# Side-chain edits in a minibinder against a chalcone isomerase domain

The site on this chalcone isomerase domain-containing protein from Gammaproteobacteria mixes aromatic and aliphatic side chains with charged ones, across strands, loops and a helix. A binder must cover the nonpolar surface while leaving polar groups with partners or with access to water. All structures and binding outcomes here are computed, and none is measured.

Target sequence: MDKKRFTRLAILLGLMSFGNVYAEDLSPPSINNQQAELPRCSKGELKAFRWIHVGYAELYLNNCKNPIDVFNDSPKQLRFIYERSIPAKAFREASEEYLKANLGDRYQAWRSAFDRFNRQYKDIDKGDFYDLIYDAENGLRLFLNNELLGALEDPEQGLAYFNIWFGKDPFSNALKEALLTPEM

Starting minibinder, 67 residues: DDMDNYDFQERQTIKKLGKEGKNFVKEVRRRLKNGEPVDEDKVLDAAVAVFDPDVDAKEYLNIFKDQ

Predicted starting complex, target first:
């Protein structure tokens, strides 16, 4: 008869102790260190059709005075914070079209690598965020809510991926201009 | 025409949907300029549908006919 009362008490005590210990140990230190070491240089609004607010993008560079560093081998990070739901298929299909438009023959040469990377996008909801983190050692890594989803380990491919936002035919000219203008 | 002024999303809409896509893009811009309301969820659905090969994006052009 007291078995149910003891079971409930043991579960509650176990969850409280267990949760506290494991929560702090699961942080990915290398990703957090990279983010903590790069300043936020700029922020721009994500819009559909120039009007519908979808969220924000933030650019992190080692030197905010030199926004051309988005195209060189310097460490960099783009963070995308979403305030609307977007299906994974929209990210995958849109990324393919932007890469094709900006890269031409390089898109064809690297299609298999880009396809593998772009398949890692997930359905997202309000409050979710992606990070694209580049460095010469690891290439480009994609995170959703701090969870690693995939990588373009070849640094040349990883750098080329930034043409989606900074290329000659970017996702949004307004966003490109906002991100390439450091905050004052 | 002001094709040089269209961004990538707008050009893809026009490319995929032709004149109906251009009329949709123009109507969204007109409402934005004039401060007129639009159903933001339906405009976002249209933006997503433009890039989805499995969806008939023309279905999403009807958002202004009921307003």
């Amino acid at each position: 008869m007291d078995k149910k009362r003891f079971t409930r008490l043991a579960i509650l005590l176990g969850l409280m102790s267990f949760g506290n210990v494991y929560a702090e140990d699961l942080s990915p230190p290398s990703i957090n260190n990279q983010q903590a070491e790069l300043p936020r240089c700029s922020k721009g609004e994500l819009k559909a059709f120039r009007w519908i607010h979808v969220g924000y993008a933030e650019l992190y560079l080692n030197n905010c005075k030199n926004p051309i560093d988005v195209f060189n081998d310097s460490p960099k990070q783009l963070r995308f914070i979403y305030e609307r739901s977007i299906p994974a298929k929209a990210f995958r299909e849109a990324s393919e079209e932007y890469l094709k438009a900006n890269l031409g023959d390089r898109y064809q040469a690297w299609r298999s690598a880009f396809d593998r990377f772009n398949r890692q996008y997930k359905d997202i909801d309000k409050g979710d965020f992606y990070d694209l983190i580049y460095d010469a050692e690891n290439g480009l890594r994609l995170f959703l809510n701090n969870e690693l989803l995939g990588a373009l380990e070849d640094p040349e491919q990883g750098l080329a991926y930034f043409n989606i936002w900074f290329g000659k035919d970017p996702f949004s000219n307004a966003l490109k201009e906002a991100l390439l203008t450091p905050e004052m | 025409d002001d094709m040089d002024n269209y961004d990538f999303q707008e050009r893809q809409t026009i490319k995929k949907l032709g004149k109906e896509g251009k009329n949709f893009v123009k109507e969204v811009r007109r409402r934005l300029k004039n401060g007129e309301p639009v159903d933001e969820d339906k405009v976002l659905d249209a933006a997503v549908a433009v890039f989805d090969p499995d969806v008939d994006a023309k279905e999403y052009l009807n958002i202004f006919k009921d307003q």

Each candidate makes one edit to the working design, the best binder up to that point.

## 1. Q9V

Binder Gln9, in helix 1, lies against target Phe49 and hydrogen-bonds to the backbone of Lys47 and Phe49. Applied to the starting design, Q9V strongly favors predicted binding and is carried forward.

Val9 keeps the Phe49 contact, and the binder shifts. Its Asp7 now hydrogen-bonds to the backbone of target Phe49 and Arg50, although it stops resting against Arg50. Its Phe8 leaves target Ala101 and Asp169 and reaches Glu93. The gain may owe as much to this repositioning as to the nonpolar side chain itself.

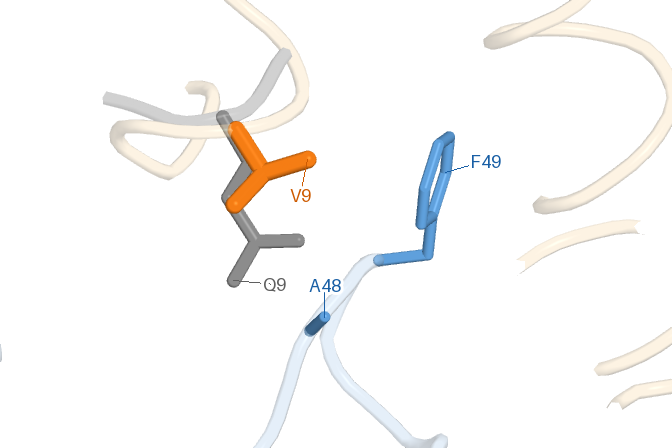
Q9V near target Ala48 and Phe49 (blue), with the old side chain gray, the new one orange and the old binder overlaid on the new pose. Dashes in these pictures mark polar contacts in a single prediction; the text goes by what most predictions agree on, which may be fewer bonds.

## 2. E40K

Binder Glu40, in helix 3, touches target Ile52. According to the prediction, E40K makes the binder no better or worse at holding the target, so Glu40 stays. Lysine also touches Ile52, suggesting that this contact depends on the methylene groups common to both residues rather than on charge.

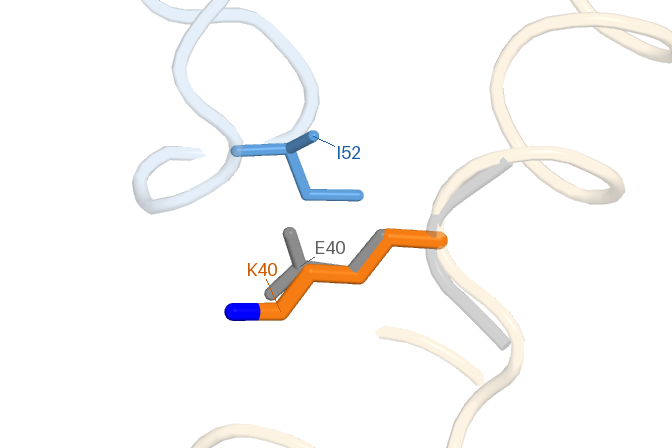
E40K beside target Ile52.

## 3. D41L

Binder Asp41, in helix 3, forms a salt bridge with target Arg84. D41L is expected to leave binding as is and is not kept. Leucine only grazes Arg84, while small contacts elsewhere come and go. The bridge probably contributes little, as is common when water competes for an ion pair.

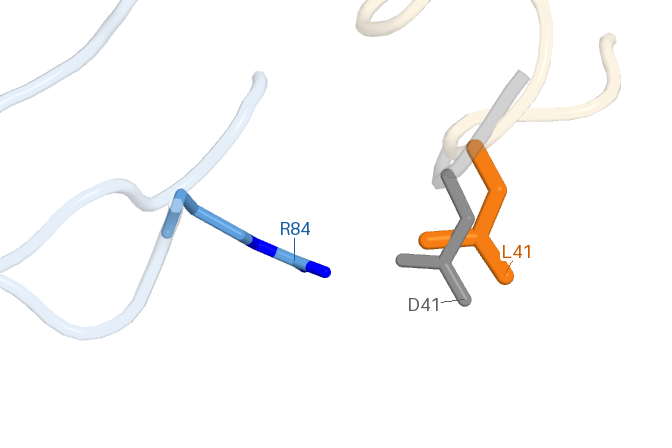
D41L beside target Arg84.

## 4. F51Q

Binder Phe51, in helix 3, covers target Pro87, Lys89, Ala90 and Glu93. In the working design, F51Q strongly disfavors predicted binding and is discarded. Glutamine merely brushes Lys89 and Glu93. Its flexible amide seems a poor substitute for a broad ring over nonpolar Pro87 and Ala90.

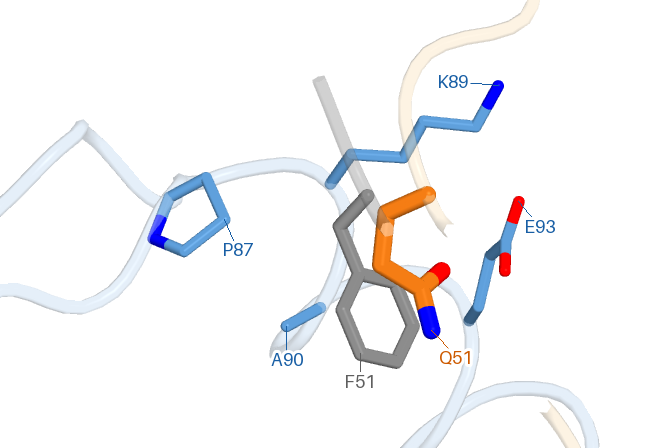
F51Q with target Pro87, Lys89, Ala90 and Glu93.

## 5. D7K

Binder Asp7, in the loop before helix 1, hydrogen-bonds to the backbone of target Phe49 and Arg50. The prediction is that D7K makes the binder far worse at holding the target, and Asp7 stays. The candidate cannot be placed reliably, so its contacts are unknown. A lysine side chain cannot accept hydrogen bonds from backbone amides and may be repelled by Arg50, either of which could explain the loss.

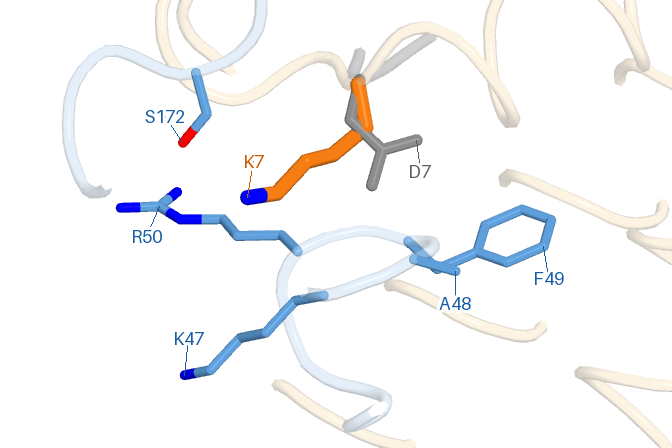
D7K with target Lys47, Ala48, Phe49, Arg50 and Ser172.

## 6. V25M

Binder Val25, in helix 2, makes only glancing contact with target Phe49. V25M is expected to weaken binding greatly and is dropped. Methionine reaches Phe49, but binder Phe24 and Val28 lose that ring, and binder Leu32 loses target Ile52. The longer side chain probably displaces its neighbors, a cost that a new backbone hydrogen bond between binder Asn5 and target Arg50 does not appear to repay.

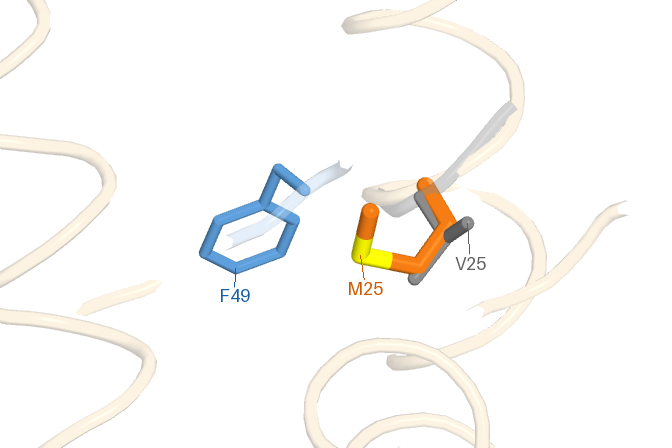
V25M beside target Phe49, with the old binder overlaid on the new pose.

## 7. D4E

Binder Asp4, in the N-terminal loop, has no persistent contact with the target. Applied to the working design, D4E is computed to be binding-neutral and is not adopted. Glutamate finds no lasting partner either, consistent with a position outside the interface.

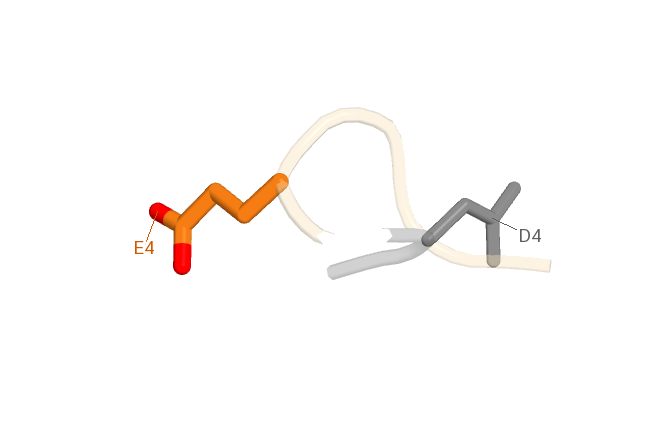
D4E with the old binder overlaid on the new pose and no target residue near enough to draw.

## 8. F8P

Binder Phe8, at the start of helix 1, nestles against target Glu93, Ala94, Glu97, Tyr98 and Phe171. According to the prediction, F8P leaves the binder far less able to hold the target, and it is rejected. No dependable arrangement of the complex emerges. Proline both removes the aromatic ring and constrains the backbone beside binder Asp7, and either change may be responsible.

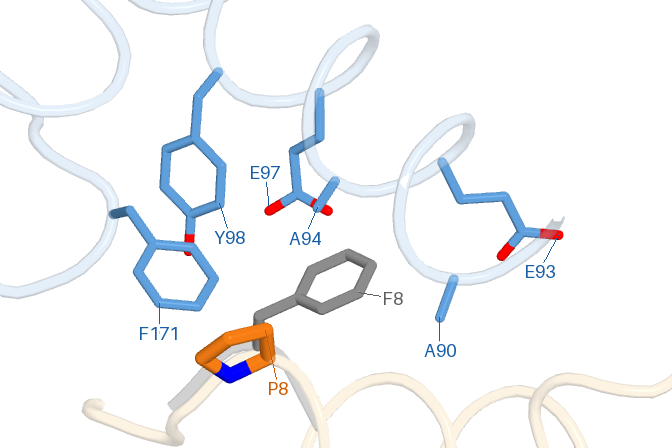
F8P overlaid on the earlier pose, with target Ala90, Glu93, Ala94, Glu97, Tyr98 and Phe171.

## 9. V25L

This candidate returns to binder Val25, at the fringe of target Phe49. V25L is expected to weaken binding sharply, so valine remains. Leucine meets Phe49, while binder Val28 moves from that ring to target Trp51. Binder Arg29 loses Trp51, and binder Leu32 loses target Ile52. As with methionine, extra bulk seems to disturb the fit of helix 2.

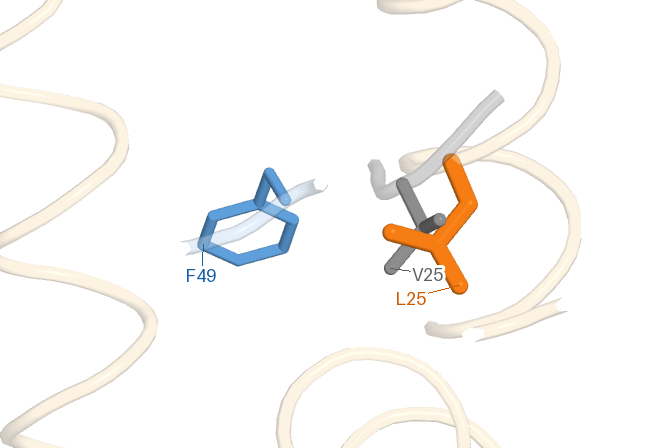
V25L beside target Phe49.

## 10. F51L

F51L puts an aliphatic side chain where binder Phe51 spans target Pro87, Lys89, Ala90 and Glu93. The edit strongly disfavors modelled binding and is set aside. Leucine retains only Ala90, which suggests that hydrophobicity is insufficient without the ring's reach and flat face.

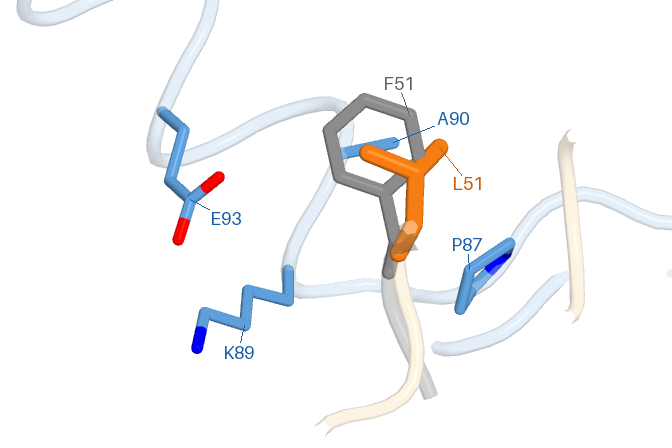
F51L with target Pro87, Lys89, Ala90 and Glu93.

## 11. F51N

F51N replaces the same binder ring, over target Pro87 and the adjoining helix, with a short amide. The binder is predicted to become far worse at holding the target, and Phe51 stays. Its placement is too uncertain to assign contacts. Loss of broad nonpolar coverage would account for glutamine, leucine and asparagine alike.

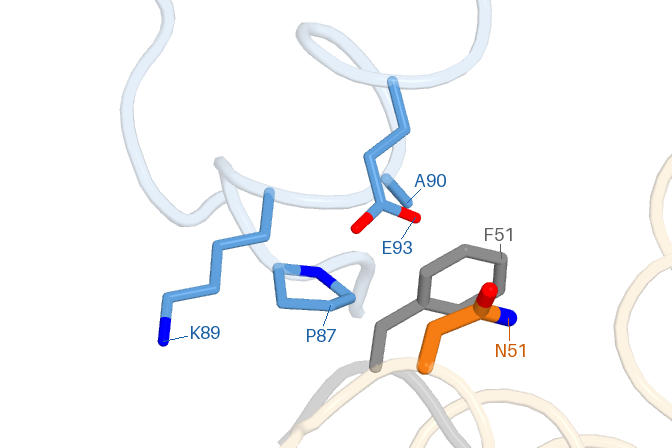
F51N with target Pro87, Lys89, Ala90 and Glu93.

## 12. V48L

Binder Val48, in helix 3, rests on target Pro87. V48L is expected to leave binding about the same and is not retained. Leucine keeps Pro87 and adds target Ile86, but binder Val9 and Leu44 lose target Phe49 and Val54, respectively. These changes may cancel.

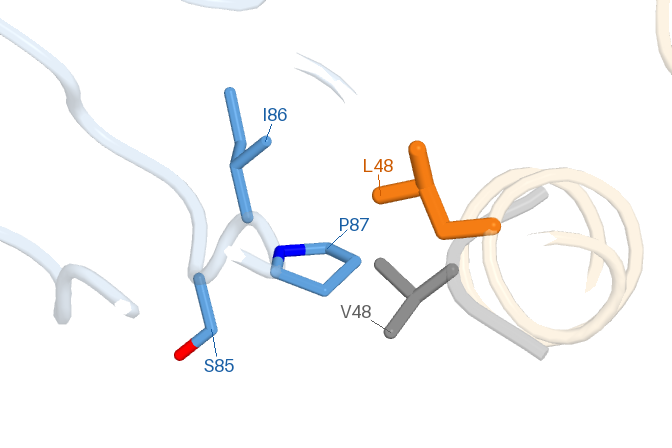
V48L with target Ser85, Ile86 and Pro87.

## 13. F8W

F8W enlarges binder Phe8, which contacts target Glu93, Ala94, Glu97, Tyr98 and Phe171. The edit favors predicted binding and joins Q9V in the working design.

Trp8 keeps these neighbors, now hydrogen-bonding to Glu97, and extends to target Ala90. Binder Asp7 and Val9 also gain contact with target Ala48, although binder Leu44 loses target Val54. The indole probably suits this partly acidic surface because it combines a wider face with an NH donor.

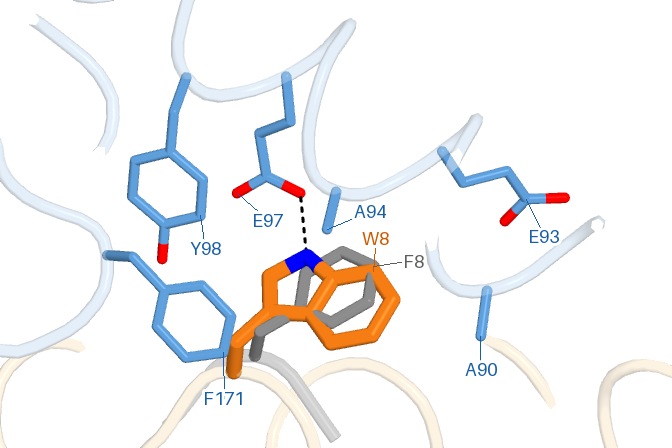
F8W with target Ala90, Glu93, Ala94, Glu97, Tyr98 and Phe171.

## 14. V9F

Binder Val9 now sits against target Ala48 and Phe49. According to the prediction, V9F makes the binder neither better nor worse at holding the target, and valine is kept. Phenylalanine touches the same residues, so the position appears to tolerate a larger nonpolar group without profiting from it.

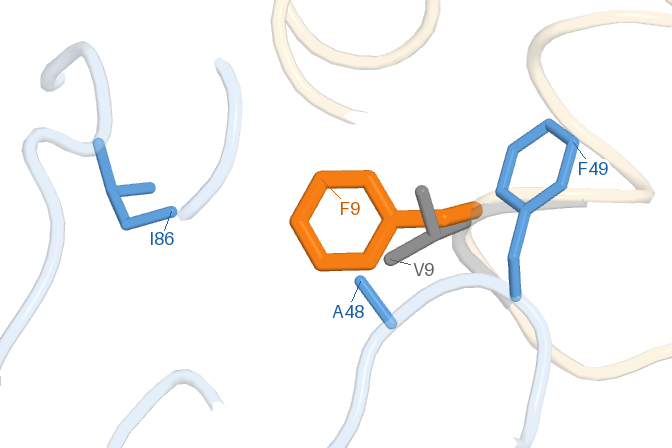
V9F with target Ala48, Phe49 and Ile86.

## 15. M3L

Binder Met3, in the N-terminal loop, has no stable partner on the target. M3L is expected to leave binding unchanged and is not carried forward. Leucine likewise makes no sustained contact, which probably explains the result.

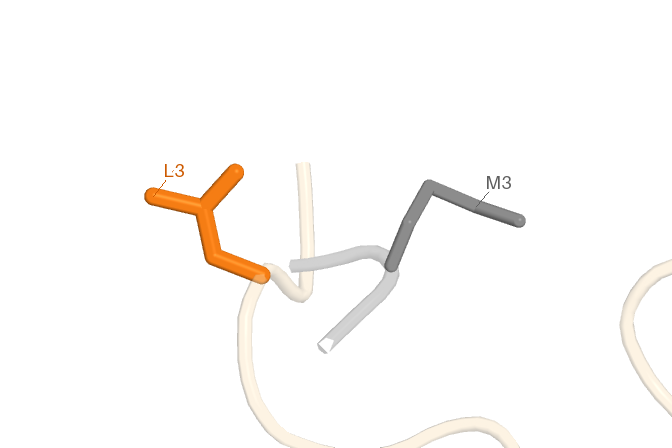
M3L, with no target residue near enough to draw.

## The resulting design and what the target favors

The best design is Q9V+F8W, predicted to bind far better than the starting minibinder.

Final sequence: DDMDNYDWVERQTIKKLGKEGKNFVKEVRRRLKNGEPVDEDKVLDAAVAVFDPDVDAKEYLNIFKDQ

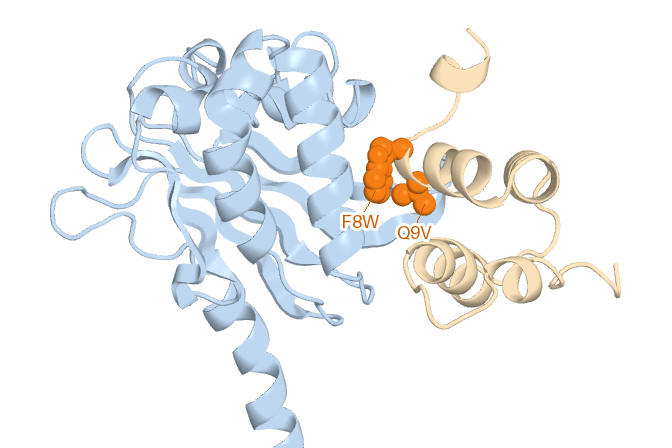
The final complex, with the target pale blue, the binder pale orange and the Q9V+F8W side chains as orange spheres.

The predictions favor aromatic side chains at two binder positions: tryptophan at 8, lying against the target helix and hydrogen-bonding to Glu97, and phenylalanine at 51, covering target Pro87 and Ala90. They also favor aspartate at 7 to engage the backbone of target Phe49 and Arg50, and a nonpolar residue at 9, where valine suffices. Binder Phe24, Val25, Val28, Val43 and Ala47 surround target Phe49, and position 25 fares best with compact valine.

The edits to avoid, by these predictions, are lysine at 7, proline at 8, longer side chains at 25 and removal of the ring at 51. Binder positions 3, 4, 40, 41 and 48 tolerate the substitutions tried, with no appreciable change in predicted binding.